# Designing a minibinder against a Streptomyces acyl carrier protein

How does a small protein grip a surface that is both acidic and greasy? This site on an acyl carrier protein from an unclassified Streptomyces places aspartates and glutamates beside leucines and a phenylalanine, mostly on helices. A partner has to cover the nonpolar side chains while compensating any carboxylates it pulls out of water. All structures and outcomes described here are model predictions, not experimental results.

The target sequence is: MTPTNQLITRLLTDEFGVSADRLVPGATVRQLGLDSLSIAELALLLEEGTGINIENQLTEHSTLAELTTALTPMPQVSAAMG

The starting binder, 68 residues long, is: MSAAEKLRRRAEFYKRRIPEYRALIRRNGGDPELLRALDALEREPDDEELLERFRRRLQAFDKRLAAA

This is the structural model for those sequences.
């Protein structure tokens, strides 16, 4: 499990209430129950954590694995706040 | 991104989408507590407590819709 995948997982569970057992690599954002407003919000939160704007890449058909890949060249902006 | 910048960007995000959220809520049962939270946030979009309250209630609302 990569640091990027851990961020995605934490956001989906903490901010969107998605059950952790549903977070499998092939699950699409739509299958996790996110509508277009929630998808836009997820993109906002991911940009806050990674510095990468994925708004134009993130769709309801995006899988968690694809999202992880899209964010893989993540800059080192997520230094621990404590 | 600083905490203040995050708050400002979140405030702008929700403020710009208030009509869409209001429509969503109304067409799915019109939860009065959530609509009140949205109205309060519209008046003070930079208030962190109101942002958190709206997000929590929206979260619960979305969860109920997903379960249906």
């Amino acid at each position: 499990m990569t640091p990027t995948n851990q961020l995605i997982t934490r956001l989906l569970t903490d901010e969107f209430g998605v059950s952790a057992d549903r977070l499998v690599p092939g699950a699409t954002v739509r299958q996790l129950g996110l509508d277009s407003l929630s998808i836009a919000e997820l993109a906002l939160l991911l940009e806050e954590g990674t510095g990468i704007n994925i708004e134009n890449q993130l769709t309801e058909h995006s899988t968690l694995a694809e999202l992880t890949t899209a964010l893989t060249p993540m800059p080192q902006v997520s230094a621990a706040m404590g | 991104m600083s905490a203040a910048e995050k708050l400002r960007r979140r405030a702008e995000f929700y403020k710009r989408r208030i009509p869409e959220y209001r429509a969503l809520i109304r067409r799915n049962g019109g939860d009065p507590e959530l609509l009140r939270a949205l109205d309060a946030l519209e008046r003070e979009p930079d208030d962190e407590e109101l942002l958190e309250r709206f997000r929590r209630r929206l979260q619960a609302f979305d969860k109920r819709l997903a379960a249906a």

The binder meets the site with its first and third helices. Each step makes one mutation in the binder and compares it with the baseline, the best design so far.

## Step 1: Histidine in place of Arg10

With histidine at position 10, predicted affinity is much lower. Arg10, on the first helix, forms a salt bridge with the target's Glu48, whereas the mutant cannot be placed on the target with confidence. Histidine is shorter and mostly neutral, so it probably cannot sustain that pairing.

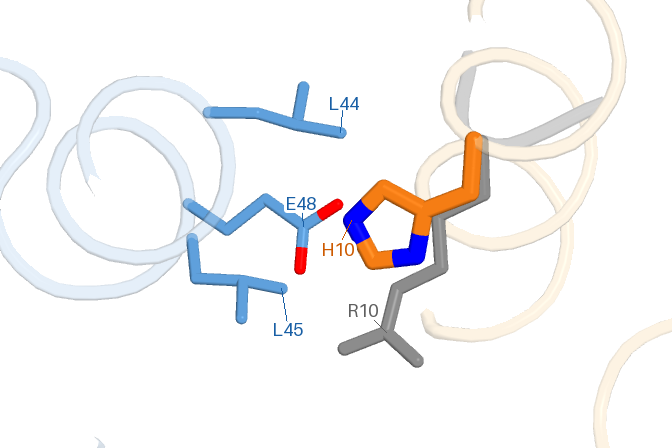
Histidine (orange) in place of Arg10 (gray), overlaid on the baseline pose near the target's Leu44, Leu45 and Glu48 (blue). The close-ups each come from a single predicted structure, whose polar contacts are dashed; the text follows the consensus of the predictions, so the two can differ.

## Step 2: Glutamate in place of Arg9

Glutamate at the preceding position greatly reduces predicted binding. Arg9 pairs with the target's Glu47, and no reliable arrangement emerges for the mutant. Reversing the charge presumably turns an attraction into a repulsion.

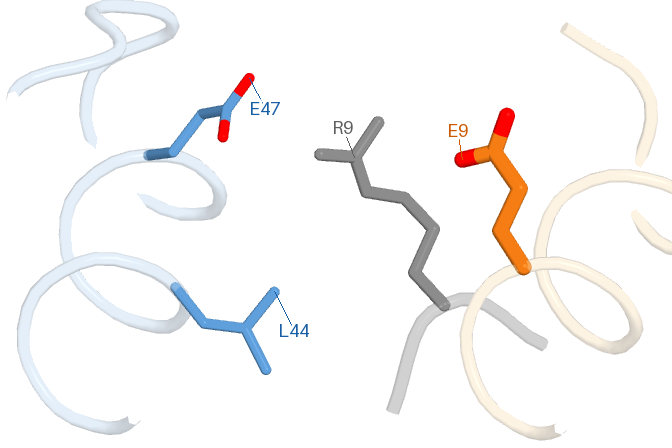
Glutamate in place of Arg9, overlaid on the baseline pose beside the target's Leu44 and Glu47.

## Step 3: Phenylalanine in place of Tyr14

Predicted affinity is far lower with phenylalanine here. Tyr14, also on the first helix, hydrogen-bonds to the target's Glu41; after the mutation, the binder's placement is uncertain. These side chains differ only by a hydroxyl, which points to that hydrogen bond as the important loss.

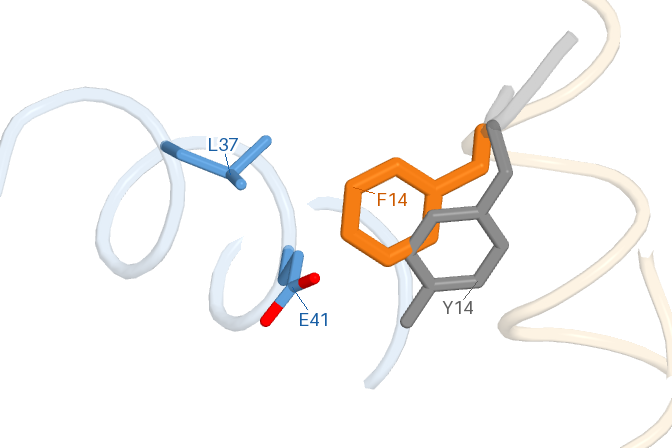
Phenylalanine in place of Tyr14, with the target's Leu37 and Glu41.

## Step 4: Valine in place of Gln59

Valine at this third-helix position improves predicted binding. Gln59 hydrogen-bonds to the backbone of the target's Asp14 and rests against its Glu15. Valine keeps only the Glu15 contact, but elsewhere the binder's Arg10 now packs against the target's Glu48, and its Lys63 reaches the target's Gly17.

A compact side chain may let the surfaces settle together, outweighing a hydrogen bond that water could supply just as well. The Val59 design becomes the baseline.

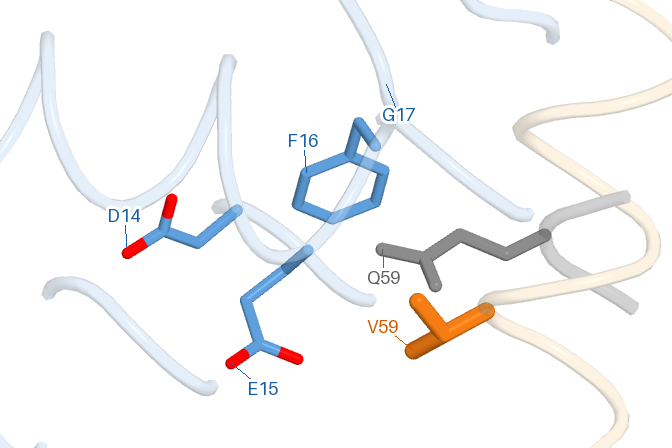
Valine in place of Gln59, facing the target's Asp14, Glu15, Phe16 and Gly17.

## Step 5: Leucine in place of Tyr21

This mutation leaves predicted affinity much lower. In the current baseline, Tyr21 on the first helix lies against the target's Leu37 and hydrogen-bonds to its Glu41. The leucine variant has no dependable pose. Leucine could suit a nonpolar neighbor, but it offers the carboxylate nothing.

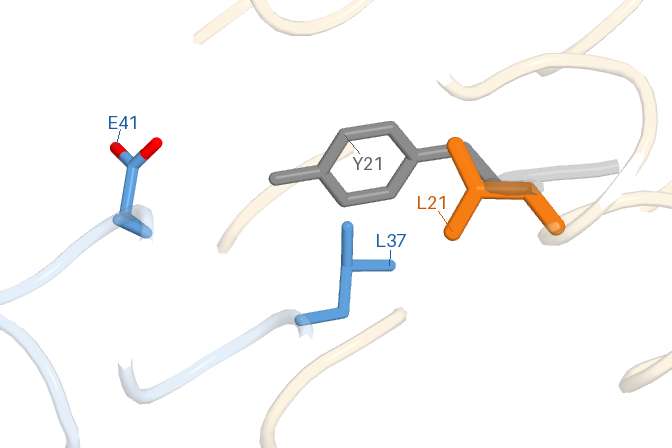
Leucine in place of Tyr21, near the target's Leu37 and Glu41.

## Step 6: Methionine in place of Tyr21

With methionine at the same position, predicted binding is again sharply reduced. Tyrosine's contacts with the target's Leu37 and Glu41 give way to an uncertain complex. Methionine is longer and more flexible than leucine, but it too lacks the ring and hydroxyl, so extra nonpolar reach appears insufficient.

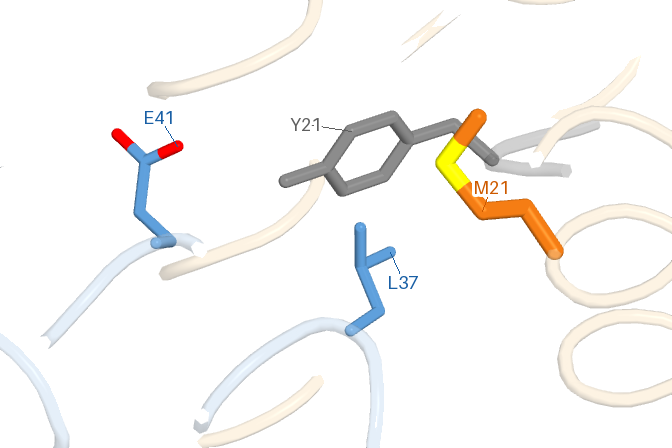
Methionine in place of Tyr21, alongside the target's Leu37 and Glu41.

## Step 7: Tyrosine in place of Arg55

Tyrosine here gives a far lower predicted affinity. From the third helix, Arg55 forms salt bridges with the target's Glu15 and Glu41; the mutant finds no convincing position. Tyrosine can donate a hydrogen bond, but spanning neighboring carboxylates probably takes arginine's broad, positively charged tip.

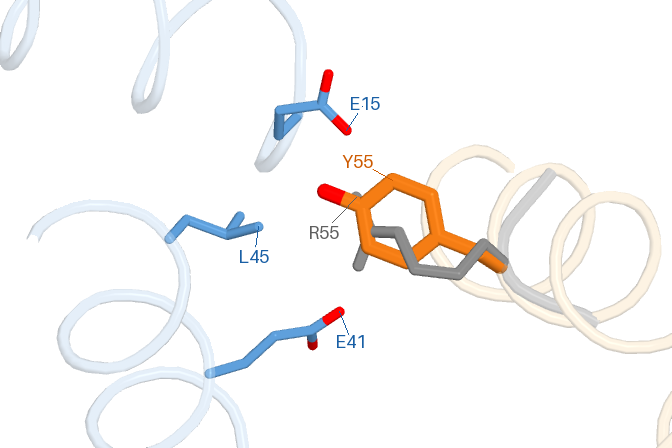
Tyrosine in place of Arg55, overlaid on the baseline pose with the target's Glu15, Glu41 and Leu45.

## Step 8: Isoleucine in place of Glu20

Predicted binding is greatly reduced with isoleucine at position 20. Glu20, on the first helix, touches the target's Leu37, and the mutant's placement is unresolved. Isoleucine would seem a natural partner for leucine, so the contacts do not explain this result.

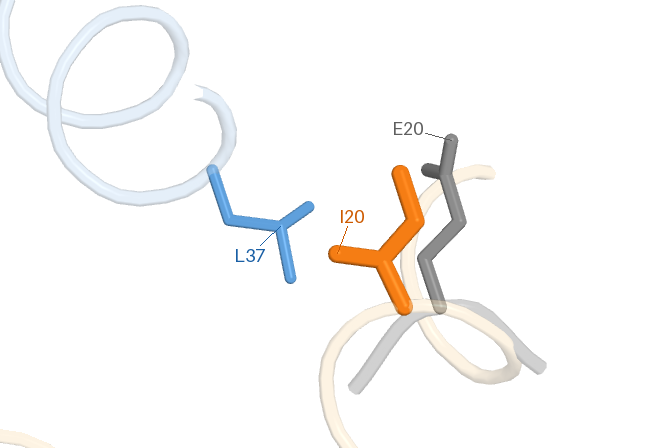
Isoleucine in place of Glu20, overlaid on the baseline pose next to the target's Leu37.

## Step 9: Lysine in place of Tyr21

Lysine at position 21 also gives a much lower predicted affinity. In principle it could pair with the target's Glu41 and lay its chain along Leu37, echoing tyrosine, yet no trustworthy pose results. Together with leucine and methionine, this suggests that the position needs a rigid ring presenting a hydroxyl, beyond mere charge or hydrophobicity.

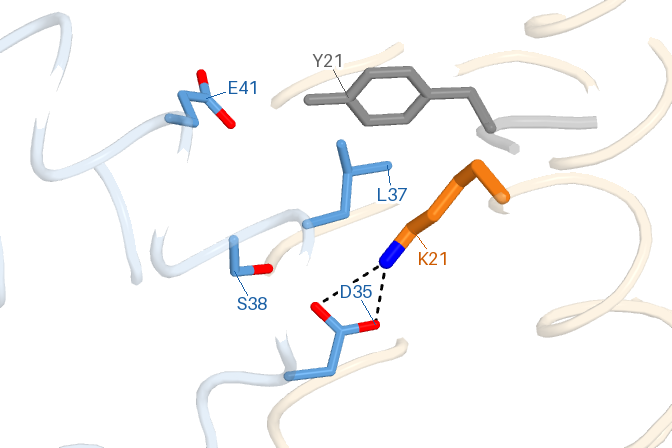
Lysine in place of Tyr21, with the target's Asp35, Leu37, Ser38 and Glu41.

## Step 10: Arginine in place of Asp62

With arginine at this third-helix position, predicted affinity is much higher. Asp62 holds a negative charge close to the target's Glu41. Arginine forms a salt bridge with that glutamate and also packs against the target's Phe16, although the binder's Lys63 loses touch with the target's Gly17.

The gain is probably large because a single mutation removes a repulsion, adds an attraction and covers nonpolar surface. Arg62 joins Val59 in the baseline.

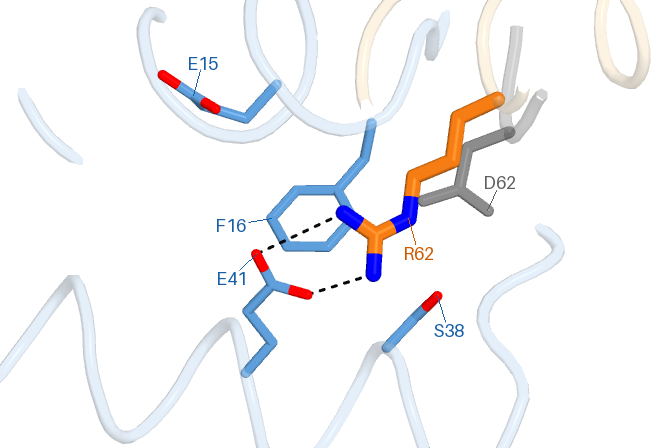
Arginine in place of Asp62, among the target's Glu15, Phe16, Ser38 and Glu41.

## Step 11: Tryptophan in place of Arg9

Tryptophan at position 9 strongly reduces predicted binding. Its ring lies against the target's Leu44 and Glu47, but the salt bridge to Glu47 is gone. Since both an acid and a large aromatic fare poorly here, the positive charge seems to be what counts.

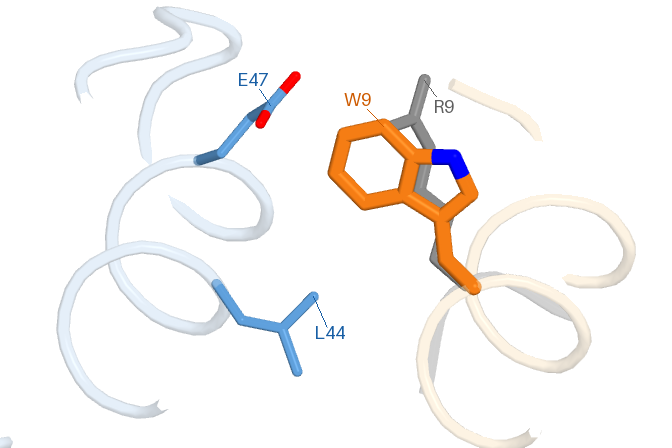
Tryptophan in place of Arg9, beside the target's Leu44 and Glu47.

## Step 12: Leucine in place of Phe13

Predicted affinity is lower with leucine at this first-helix position. Like phenylalanine, it touches the target's Ala40, Glu41 and Leu44, but the surroundings change. The binder's Tyr21 gains packing against Glu41, while its Tyr14 loses the hydrogen bond to that residue and its Arg10 stops packing against the target's Glu48. The larger, flat ring may hold the helix where its neighbors can best reach their partners.

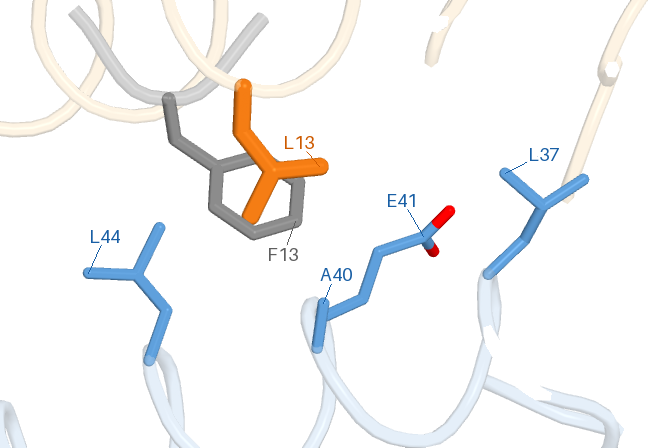
Leucine in place of Phe13, facing the target's Leu37, Ala40, Glu41 and Leu44.

## Step 13: Tryptophan in place of Leu24

Predicted binding is improved by tryptophan at position 24, late in the first helix. Leucine only packs against the target's Leu37; tryptophan keeps that contact and adds a hydrogen bond to Asp35, in a target loop. The binder's Arg62 also gains a hydrogen bond to the backbone of the target's Glu15.

An indole offers both a nonpolar face and an NH donor, which plausibly suits a spot where a leucine sits near an aspartate. Trp24 is carried into the baseline.

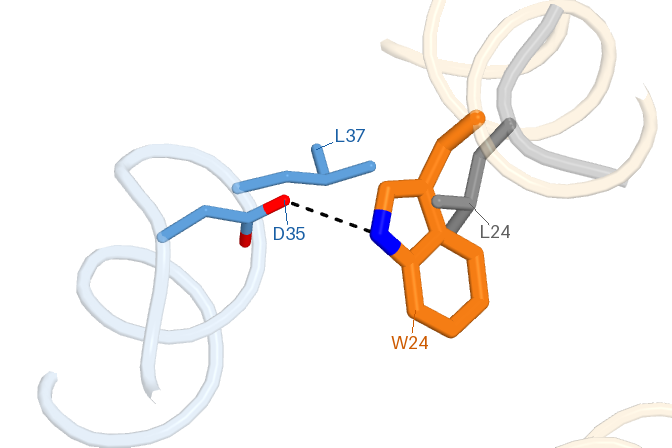
Tryptophan in place of Leu24, with the target's Asp35 and Leu37.

## Step 14: Phenylalanine in place of Met1

Phenylalanine at the binder's N-terminus lowers predicted affinity. Met1 rests on the target's Glu48, and phenylalanine touches both Glu47 and Glu48. The ring may shield these carboxylates from water without compensating them, so a wider contact need not help.

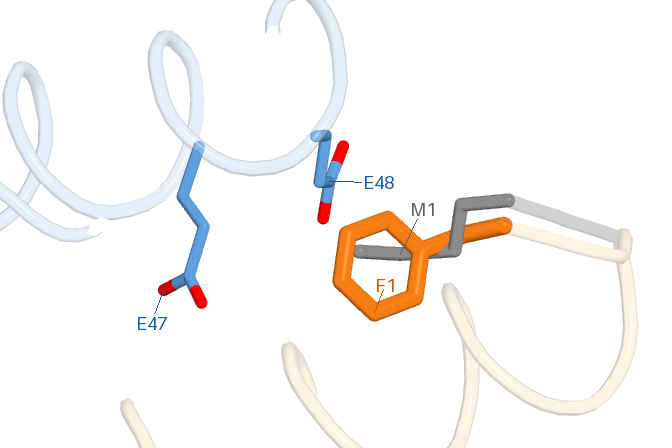
Phenylalanine in place of Met1, near the target's Glu47 and Glu48.

## Step 15: Asparagine in place of Tyr14

With asparagine here, predicted binding is heavily reduced. Tyr14 both hydrogen-bonds to and packs against the target's Glu41, whereas asparagine makes no lasting contact. The binder's Arg62 gains a hydrogen bond to the target's Ser38, and its Lys63 shifts from the target's Asp14 to Gly17, without making up the loss.

Phenylalanine has the ring without a donor, and asparagine has a donor without the reach. This position appears to need both.

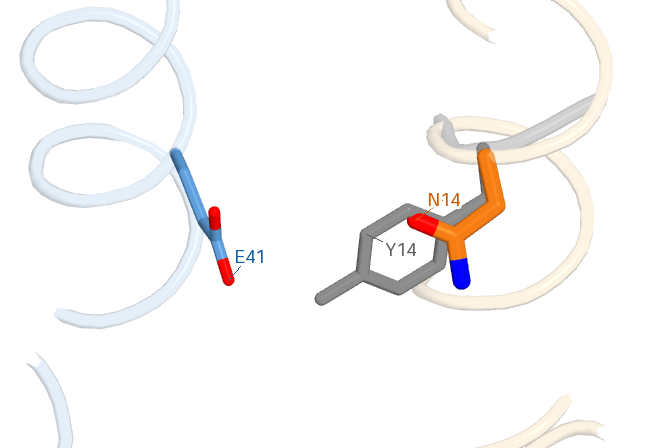
Asparagine in place of Tyr14, shown with the target's Glu41.

## Step 16: Alanine in place of Glu44

Alanine in this binder loop leaves predicted binding essentially unchanged. Neither side chain has a persistent contact with the target, suggesting that removing a negative charge matters little away from the interface. The baseline keeps Glu44.

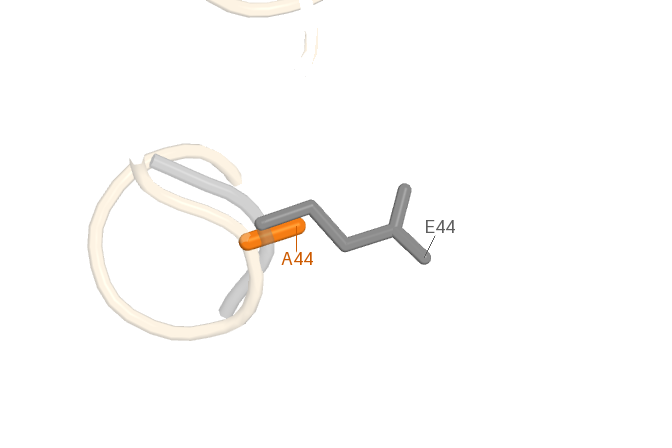
Alanine in place of Glu44, with no target residue near enough to be drawn.

## The final design

The best design is the one from step 13, carrying Val59, Arg62 and Trp24. Its predicted affinity is much higher than that of the starting binder, and its interface is modelled with confidence.

Its sequence is: MSAAEKLRRRAEFYKRRIPEYRAWIRRNGGDPELLRALDALEREPDDEELLERFRRRLVAFRKRLAAA

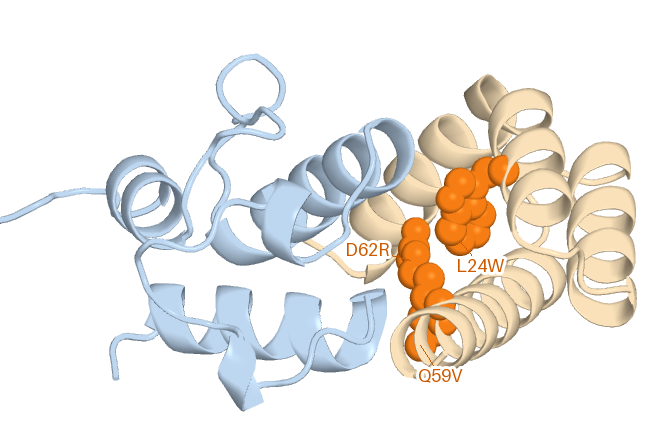
The final complex, with the target in pale blue, the binder in pale orange and the side chains that differ from the start as orange spheres.

## What this target wants from a binder

The predictions favor a binder that surrounds the target's Glu41 with complementary groups: hydroxyls from Tyr14 and Tyr21, and positive charges from Arg55 and Arg62. They also favor arginines at binder positions 9 and 10, paired with the target's Glu47 and Glu48.

Over the nonpolar patch, the preferred side chains are aromatic: the binder's Phe13 against the target's Ala40 and Leu44, and its Tyr21 and Trp24 against Leu37, with the tryptophan also bonding to Asp35. At binder position 59, compact valine is preferred to glutamine beside the target's Glu15.

The predictions disfavor an acid facing a target carboxylate, a neutral residue replacing a salt-bridging arginine, and the loss of either interface tyrosine. They also caution against adding hydrophobicity for its own sake, as at binder positions 1, 9 and 20. The favored additions of bulk are those that cover nonpolar surface and satisfy a nearby carboxylate at the same time.